# Fitting a minibinder to the surface of SsuB 2

The surface covered by this binder combined exposed tryptophans, several leucines and a group of arginines, many of them on loops. It belonged to the aliphatic sulfonates import ATP-binding protein SsuB 2 of Rhodococcus jostii, and the binder was a helical protein of 93 residues.

Target sequence: MAQDARRLEPAAVQVRSLVRGFGDKTVLDRLDLDIPEGQFVALLGKSGSGKSTLLRALAGLDYDVEGRGGTLTVPEEVSVAFQDSRLLPWLKVLDNVTLGLGRTGTSRGAAALAEVGLAGREKAWPSELSGGEQQRVALARALVREPRLFLADEPFGALDALTRIKMHALLQELIRRHRPTVLLVTHDVDEAIALADRVLVLDRGQIVVDEIIDIPKPRALGDSKFHEFRTTLLGALGVEVAAQ

Starting binder sequence: GKKELYKAFEDIKKIMGKLIRESDKTDDKEEIRRLFKKTEKELKELRKKYSGKARKAVEEALRTLENVVKLFEKKGGPVDELFKIYILLRPKR

At the outset, binder helix 1 lay against target Trp90 and Trp125, and helix 3 touched target Trp90 and Tyr63. Helix 4 covered target Leu99, Arg141 and Arg145, while the loop after it reached target Arg86.

All structures and effects on binding were computed rather than measured, with each verdict resting on how a predicted interface was rated. Each step mutated the parent, meaning the best binder so far, and mutations were carried forward only when the variant came out ahead.

## 1. Positions 13, 61 and 90

Together, p.Lys13Phe, p.Ala61Phe and p.Arg90Phe were predicted to weaken binding greatly. In the parent, binder Lys13 formed a salt bridge with target Asp95, binder Ala61 sat against target Trp90, and binder Arg90 lay along target Arg86. The variant could not be placed reliably, so crowding by the new rings was only a possible explanation.

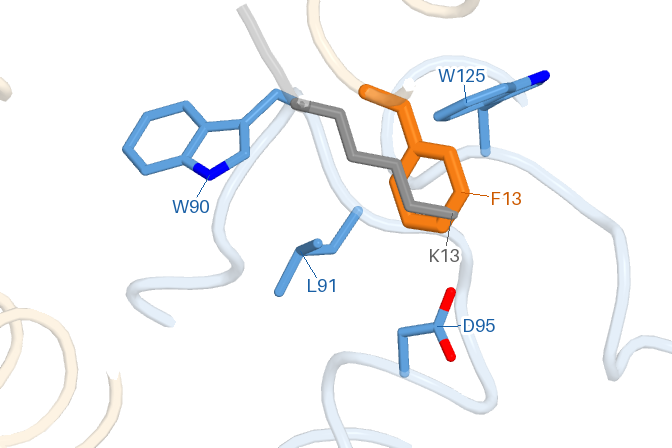
The p.Lys13Phe site, with the old side chain gray, the new one orange, and target Trp90, Leu91, Asp95 and Trp125 blue. These views use one predicted model apiece and draw its polar contacts as dashes; a bond that most other predictions lack is treated as absent in the text.

## 2. Positions 74 and 88

The pair p.Lys74Tyr and p.Leu88Glu left predicted binding about level, and the parent stayed. Binder position 74 touched target Tyr63 with either side chain. In helix 4, Glu88 gave up leucine's contacts with target Arg141 and Arg145 and its backbone hydrogen bond to target Val80, but gained one to target Arg86. New packing elsewhere, on target Tyr63 and Leu61, may have balanced the exchange.

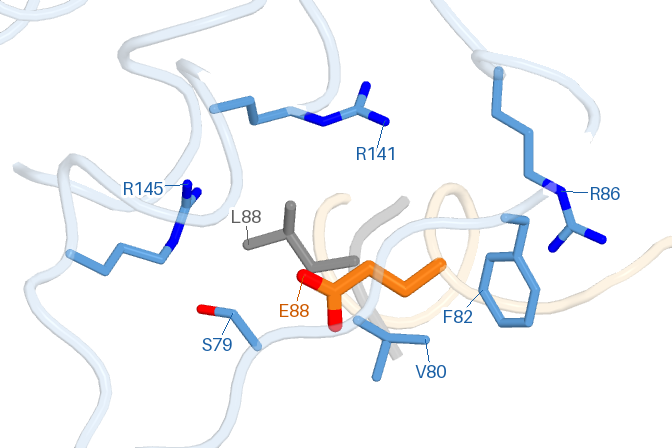
The p.Leu88Glu site with target Val80, Arg86, Arg141 and Arg145.

## 3. Positions 9 and 93

With p.Phe9Val and p.Arg93Gln, the design came out far ahead in the prediction and became the parent. The smaller Val9 in helix 1 lost target Pro89 but kept Trp90 and Trp125. The binder shifted, bringing its Leu5 onto target Trp125 and Glu128 and its Lys74 onto target Asp64. Binder Lys84 escaped the like charge of target Arg145, although the salt bridge to target Asp95 broke.

Binder position 93 made no lasting contact in either form. Reseating around valine was therefore the likelier cause, though neither mutation was tested alone.

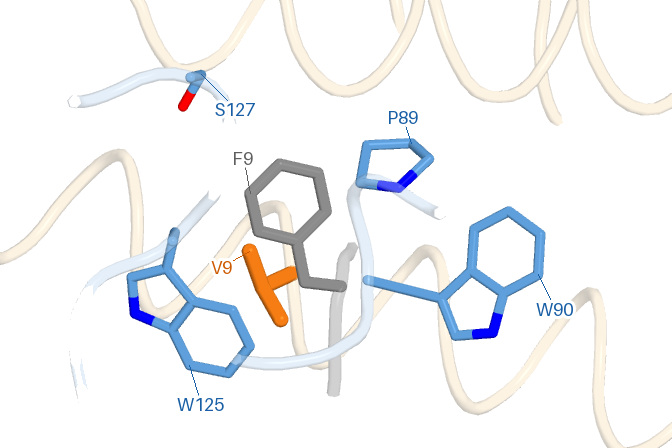
The p.Phe9Val site with target Pro89, Trp90 and Trp125.

## 4. Positions 13, 61 and 86

Combining p.Lys13Phe, p.Ala61Phe and p.Tyr86Lys was predicted to impair binding severely. Binder Tyr86 had rested on target Arg86, where lysine might be repelled, but no dependable complex emerged to show this. The same two phenylalanines had appeared in step 1, suggesting that at least one was too bulky beside target Trp90.

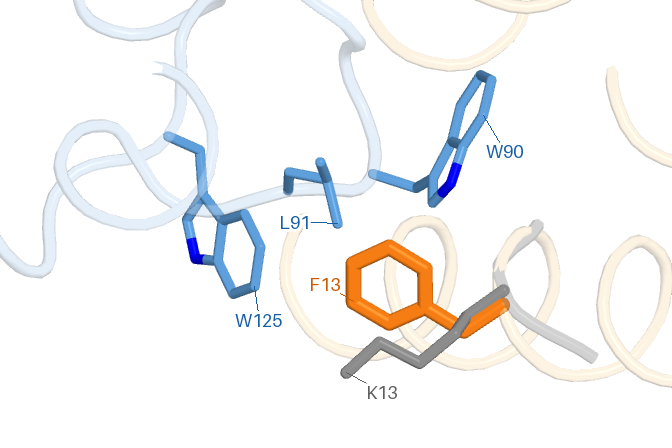
The p.Lys13Phe variant laid onto the parent's pose, with target Trp90, Leu91 and Trp125.

## 5. Positions 84 and 92

The variant carrying p.Lys84Tyr and p.Lys92Asn fell far behind in the prediction. Both lysines had been largely idle, whereas binder Tyr84 packed against target Leu99, Arg141 and Arg145, and binder Asn92 hydrogen-bonded to target Arg86. However, the binder moved, and its Leu5 and Tyr6 left target Trp125. Gains around helix 4 may have been outweighed by losses at helix 1.

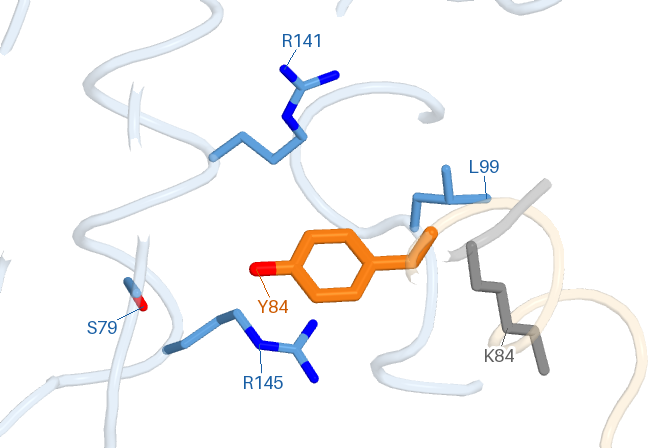
The p.Lys84Tyr site with target Leu99, Arg141 and Arg145.

## 6. Positions 16 and 71

Introducing p.Met16Leu and p.Leu71Val was predicted to weaken binding sharply. Binder Met16 had leaned on target Trp90, and binder Leu71 on target Tyr63. The variant's placement was too uncertain to interpret. Conservative swaps still alter shape: branched leucine may not have fitted like flexible methionine, and valine may have been too short.

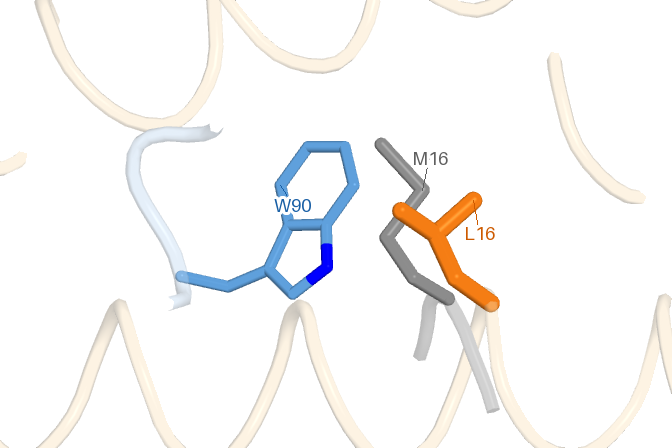
The p.Met16Leu site with target Trp90.

## 7. Positions 5 and 64

The mutations p.Leu5Tyr and p.Thr64Trp put the design far behind in the prediction. Binder Tyr5 hydrogen-bonded to target Ser127 and the Pro89 backbone, while binder Trp64 extended beyond threonine's partner, target Trp90, to target Arg86 and Leu88. Binder Lys74 lost its packing on target Asp64, but the otherwise richer contacts did not explain so large a drop.

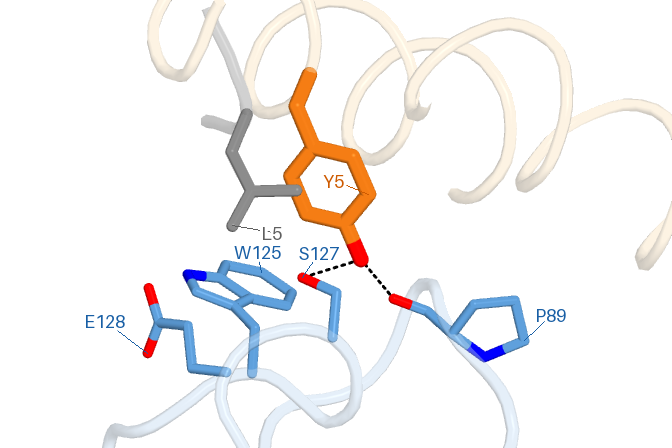
The p.Leu5Tyr site with target Pro89, Trp125, Ser127 and Glu128.

## 8. Positions 9, 63 and 74

Applied together, p.Val9Phe, p.Arg63Glu and p.Lys74Leu were predicted to impair binding greatly. With phenylalanine restored, features of the starting arrangement returned: binder Leu5 left target Trp125 and Glu128, and binder Lys84 again approached target Arg145. This fitted the reading of step 3. Yet binder Leu74 also forfeited a salt bridge to target Asp64, and binder Glu63 lost a faint contact with target Asp84, so the blame could not be assigned.

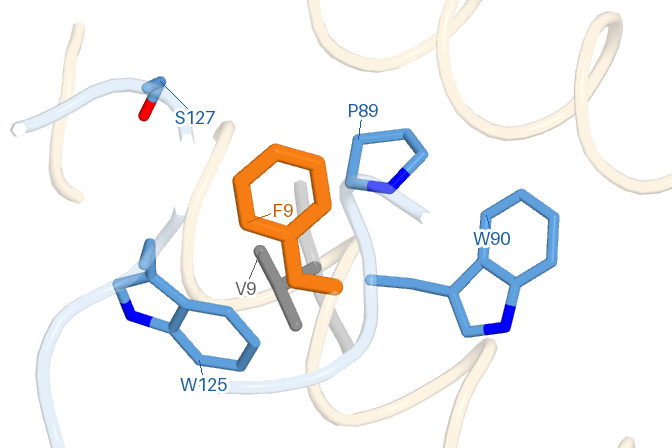
The p.Val9Phe site with target Pro89, Trp90 and Trp125.

## 9. Positions 5, 84 and 92

After p.Leu5Phe, p.Lys84Gln and p.Lys92Arg, predicted binding was much weaker. Binder Phe5 kept target Trp125 but lost Glu128, binder Gln84 grazed target Leu99 and Gly100, and binder Arg92 gained a salt bridge to target Asp64. The binder also moved, and no individual contact clearly accounted for the result.

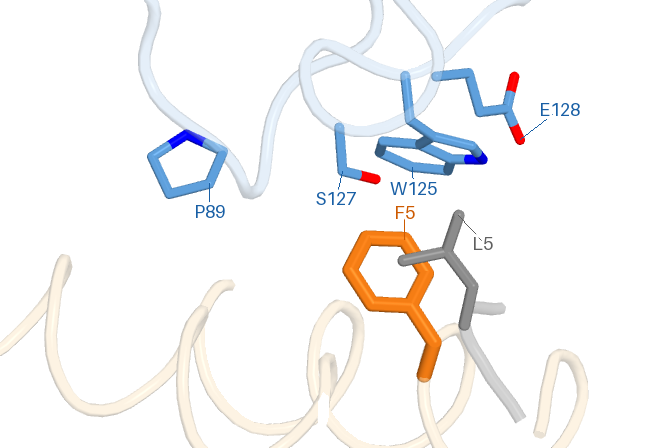
The p.Leu5Phe site with target Trp125 and Glu128.

## 10. Positions 57 and 88

The design with p.Ala57Tyr and p.Leu88Arg came out far behind in the prediction. Where alanine had only brushed the surface, binder Tyr57 pressed against target Pro89, Pro126 and Ser127, hydrogen-bonding to the serine. Binder Arg88 reached target Leu61, but binder Leu5 lost target Trp125. The tyrosine may have disturbed helix 1, or the added positive charge may have suited this arginine-rich surface poorly.

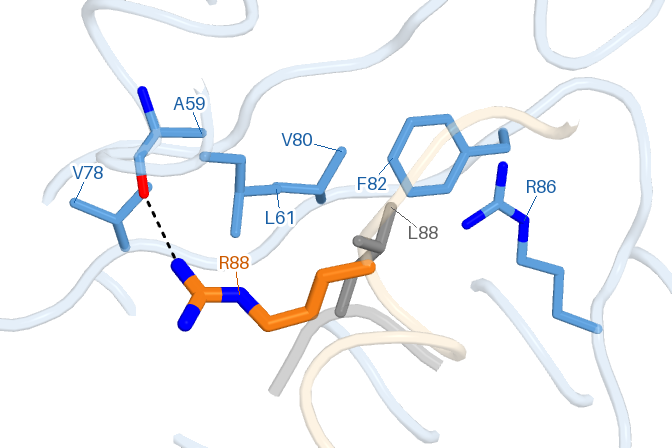
The p.Leu88Arg site with target Leu61, Phe82 and Arg86.

## 11. Positions 83, 86 and 90

The set p.Phe83Met, p.Tyr86Glu and p.Arg90Val was predicted to weaken binding. Binder Met83 scarcely reached target Trp90, against which phenylalanine had packed, and binder Val90 lost marginal contacts with target Ala59 and Val78. Binder Glu86 formed a salt bridge with target Arg86 in place of tyrosine's packing and backbone hydrogen bond. The charge pair apparently did not repay these losses.

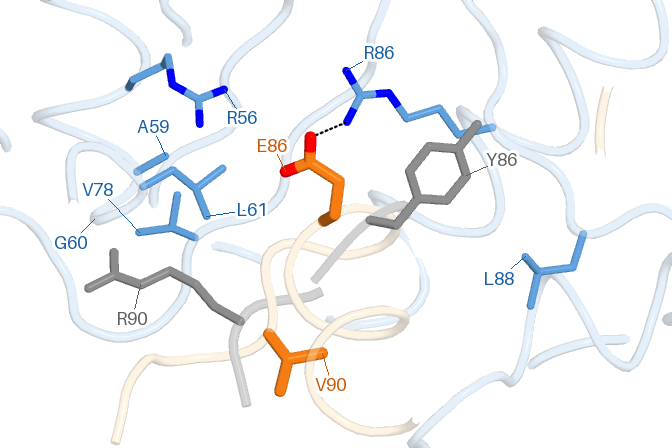
The p.Tyr86Glu and p.Arg90Val sites with target Ala59, Val78 and Arg86.

## 12. Positions 2, 13 and 86

With p.Lys2His, p.Lys13Val and p.Tyr86Trp, the variant trailed far behind in the prediction. Binder His2 still skimmed target Glu128, and binder Trp86 preserved tyrosine's contacts with target Arg86. Binder Val13 settled onto target Trp90 as binder Val9 came off it. Competition for that ring was plausible, although the modest contact changes left the size of the loss unexplained.

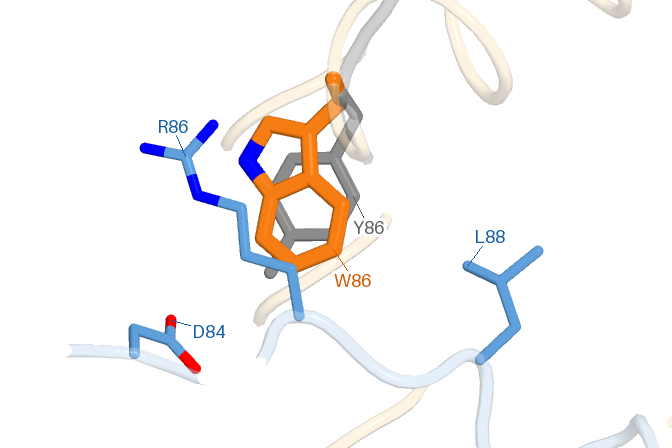
The p.Tyr86Trp site with target Asp84, Arg86 and Leu88.

## 13. Positions 57 and 75

In helix 3, p.Ala57Val and p.Lys75Ile were predicted to impair binding. Local contacts barely changed, with binder Val57 brushing target Pro89 and Ser127 and binder Ile75 remaining on target Tyr63. The cost may have arisen elsewhere: binder Leu5 lost target Trp125 and Glu128, even as binder Tyr6 took up the glutamate and binder Lys84 reached target Leu99.

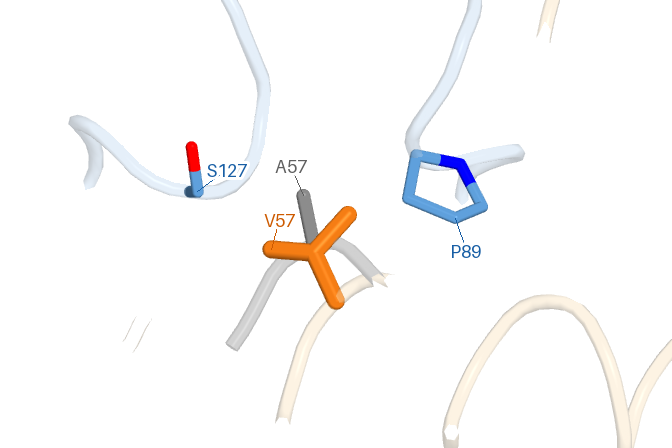
The p.Ala57Val site with target Pro89 and Ser127.

## 14. Positions 88, 89 and 92

The combination of p.Leu88Pro, p.Leu89Arg and p.Lys92Asn came out behind in the prediction. Old and new side chains made glancing contacts at most. As the binder shifted, however, its Tyr86 lost the backbone hydrogen bond to target Arg86, and its Ile87 left target Leu88. Proline lacks the amide hydrogen used in helical hydrogen bonding and may have distorted the end of helix 4.

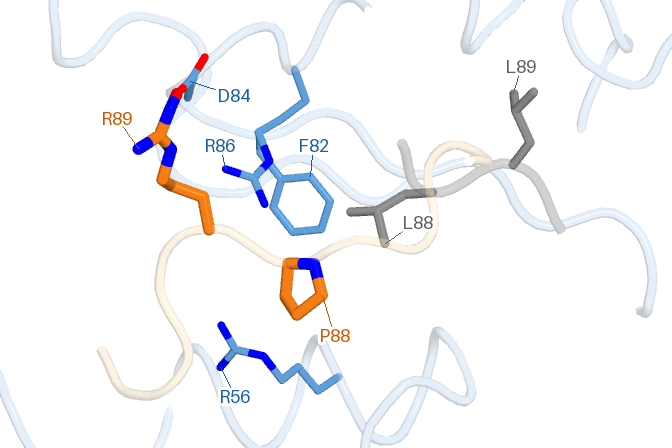
The p.Leu89Arg and p.Leu88Pro sites with target Arg56, Phe82 and Arg86, the parent laid onto the new pose.

## 15. Positions 13, 75 and 84

Jointly, p.Lys13Ser, p.Lys75Leu and p.Lys84Tyr were predicted to strengthen binding, and all were carried forward. Where lysine had only grazed target Trp90, binder Ser13 hydrogen-bonded to its backbone and nestled against it and target Trp125. Binder Tyr84 covered target Leu99, Arg141 and Arg145, a reasonable setting for a ring that can lie against both hydrocarbon and cationic groups. Binder Leu75 loosened the contact with target Tyr63.

The binder shifted, and its Asp80 hydrogen-bonded to the backbone of target Gly100 and Gly102, while its Leu5 left target Trp125 and Glu128. Binder Tyr84 had made the same contacts in step 5, so these alone were insufficient. Here, serine may have kept helix 1 anchored as helix 4 engaged.

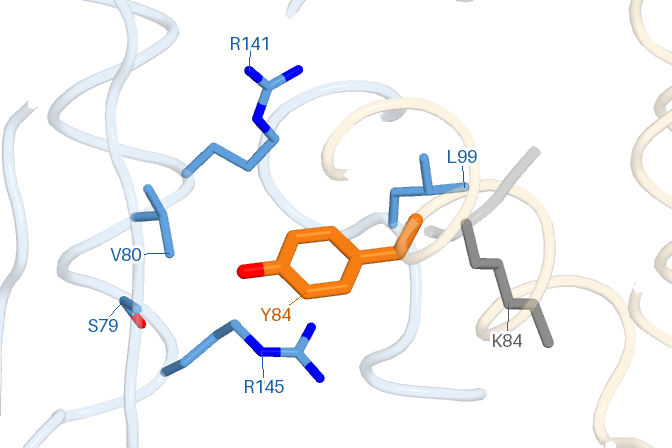
The p.Lys84Tyr site with target Val80, Leu99, Arg141 and Arg145.

## 16. Positions 81 and 89

Adding p.Glu81His and p.Leu89Val made little difference to predicted binding, and neither was kept. Binder position 81 only skirted target Gly100 in either form. The shorter binder Val89 retained target Tyr63 but lost Leu61, and binder Arg90 drew near the like charge of target Arg86. These changes appeared to be tolerated.

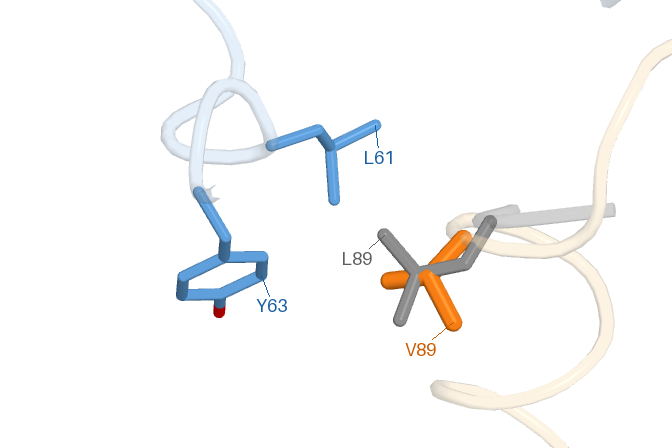
The p.Leu89Val site with target Leu61 and Tyr63.

## The best design and what the target wanted

The step 15 design ranked best, far ahead of the start in the prediction and with a confidently modelled interface. It carried p.Phe9Val, p.Lys13Ser, p.Lys75Leu, p.Lys84Tyr and p.Arg93Gln.

Final binder sequence: GKKELYKAVEDISKIMGKLIRESDKTDDKEEIRRLFKKTEKELKELRKKYSGKARKAVEEALRTLENVVKLFEKLGGPVDELFYIYILLRPKQ

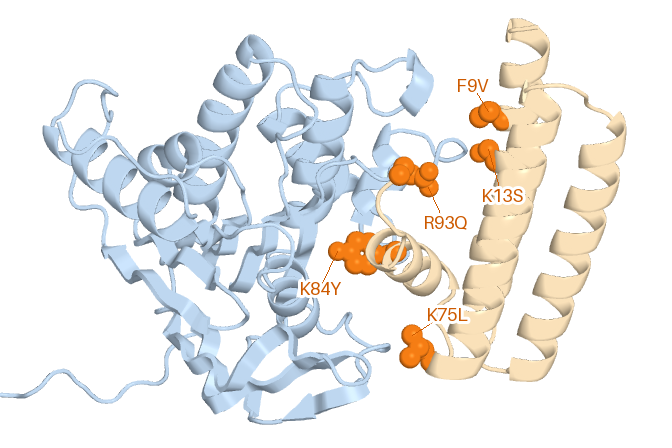
The final complex, with the target pale blue, the binder pale orange and side chains differing from the start as orange spheres.

On binder helix 1, the predictions favored a close, nonaromatic fit around target Trp90: compact Val9, hydrophobic Ile12 and Met16, and a small hydrogen-bonding Ser13. Binder positions 9 and 13 also held target Trp125.

On binder helix 4, they favored a hydrogen-bond acceptor, Asp80, facing the target's glycine-containing loop, with aromatic Phe83 and Tyr84 and aliphatic Ile87 spanning target Leu88, Trp90, Leu99, Arg141 and Arg145. Binder Leu88 and Leu89 covered target Leu61, and binder Lys92 hydrogen-bonded to target Gln83. Target Arg86 was held by backbone hydrogen bonds from binder positions 87, 88 and 90.

Because mutations always came in groups, the cautions remained inferences. The predictions disfavored combinations that placed large rings at binder positions 5, 9, 13, 57, 61 or 64, replaced binder Met16 or Phe83, or put proline in helix 4. They favored helices 1 and 4 seated together over extra contacts gained at the expense of either.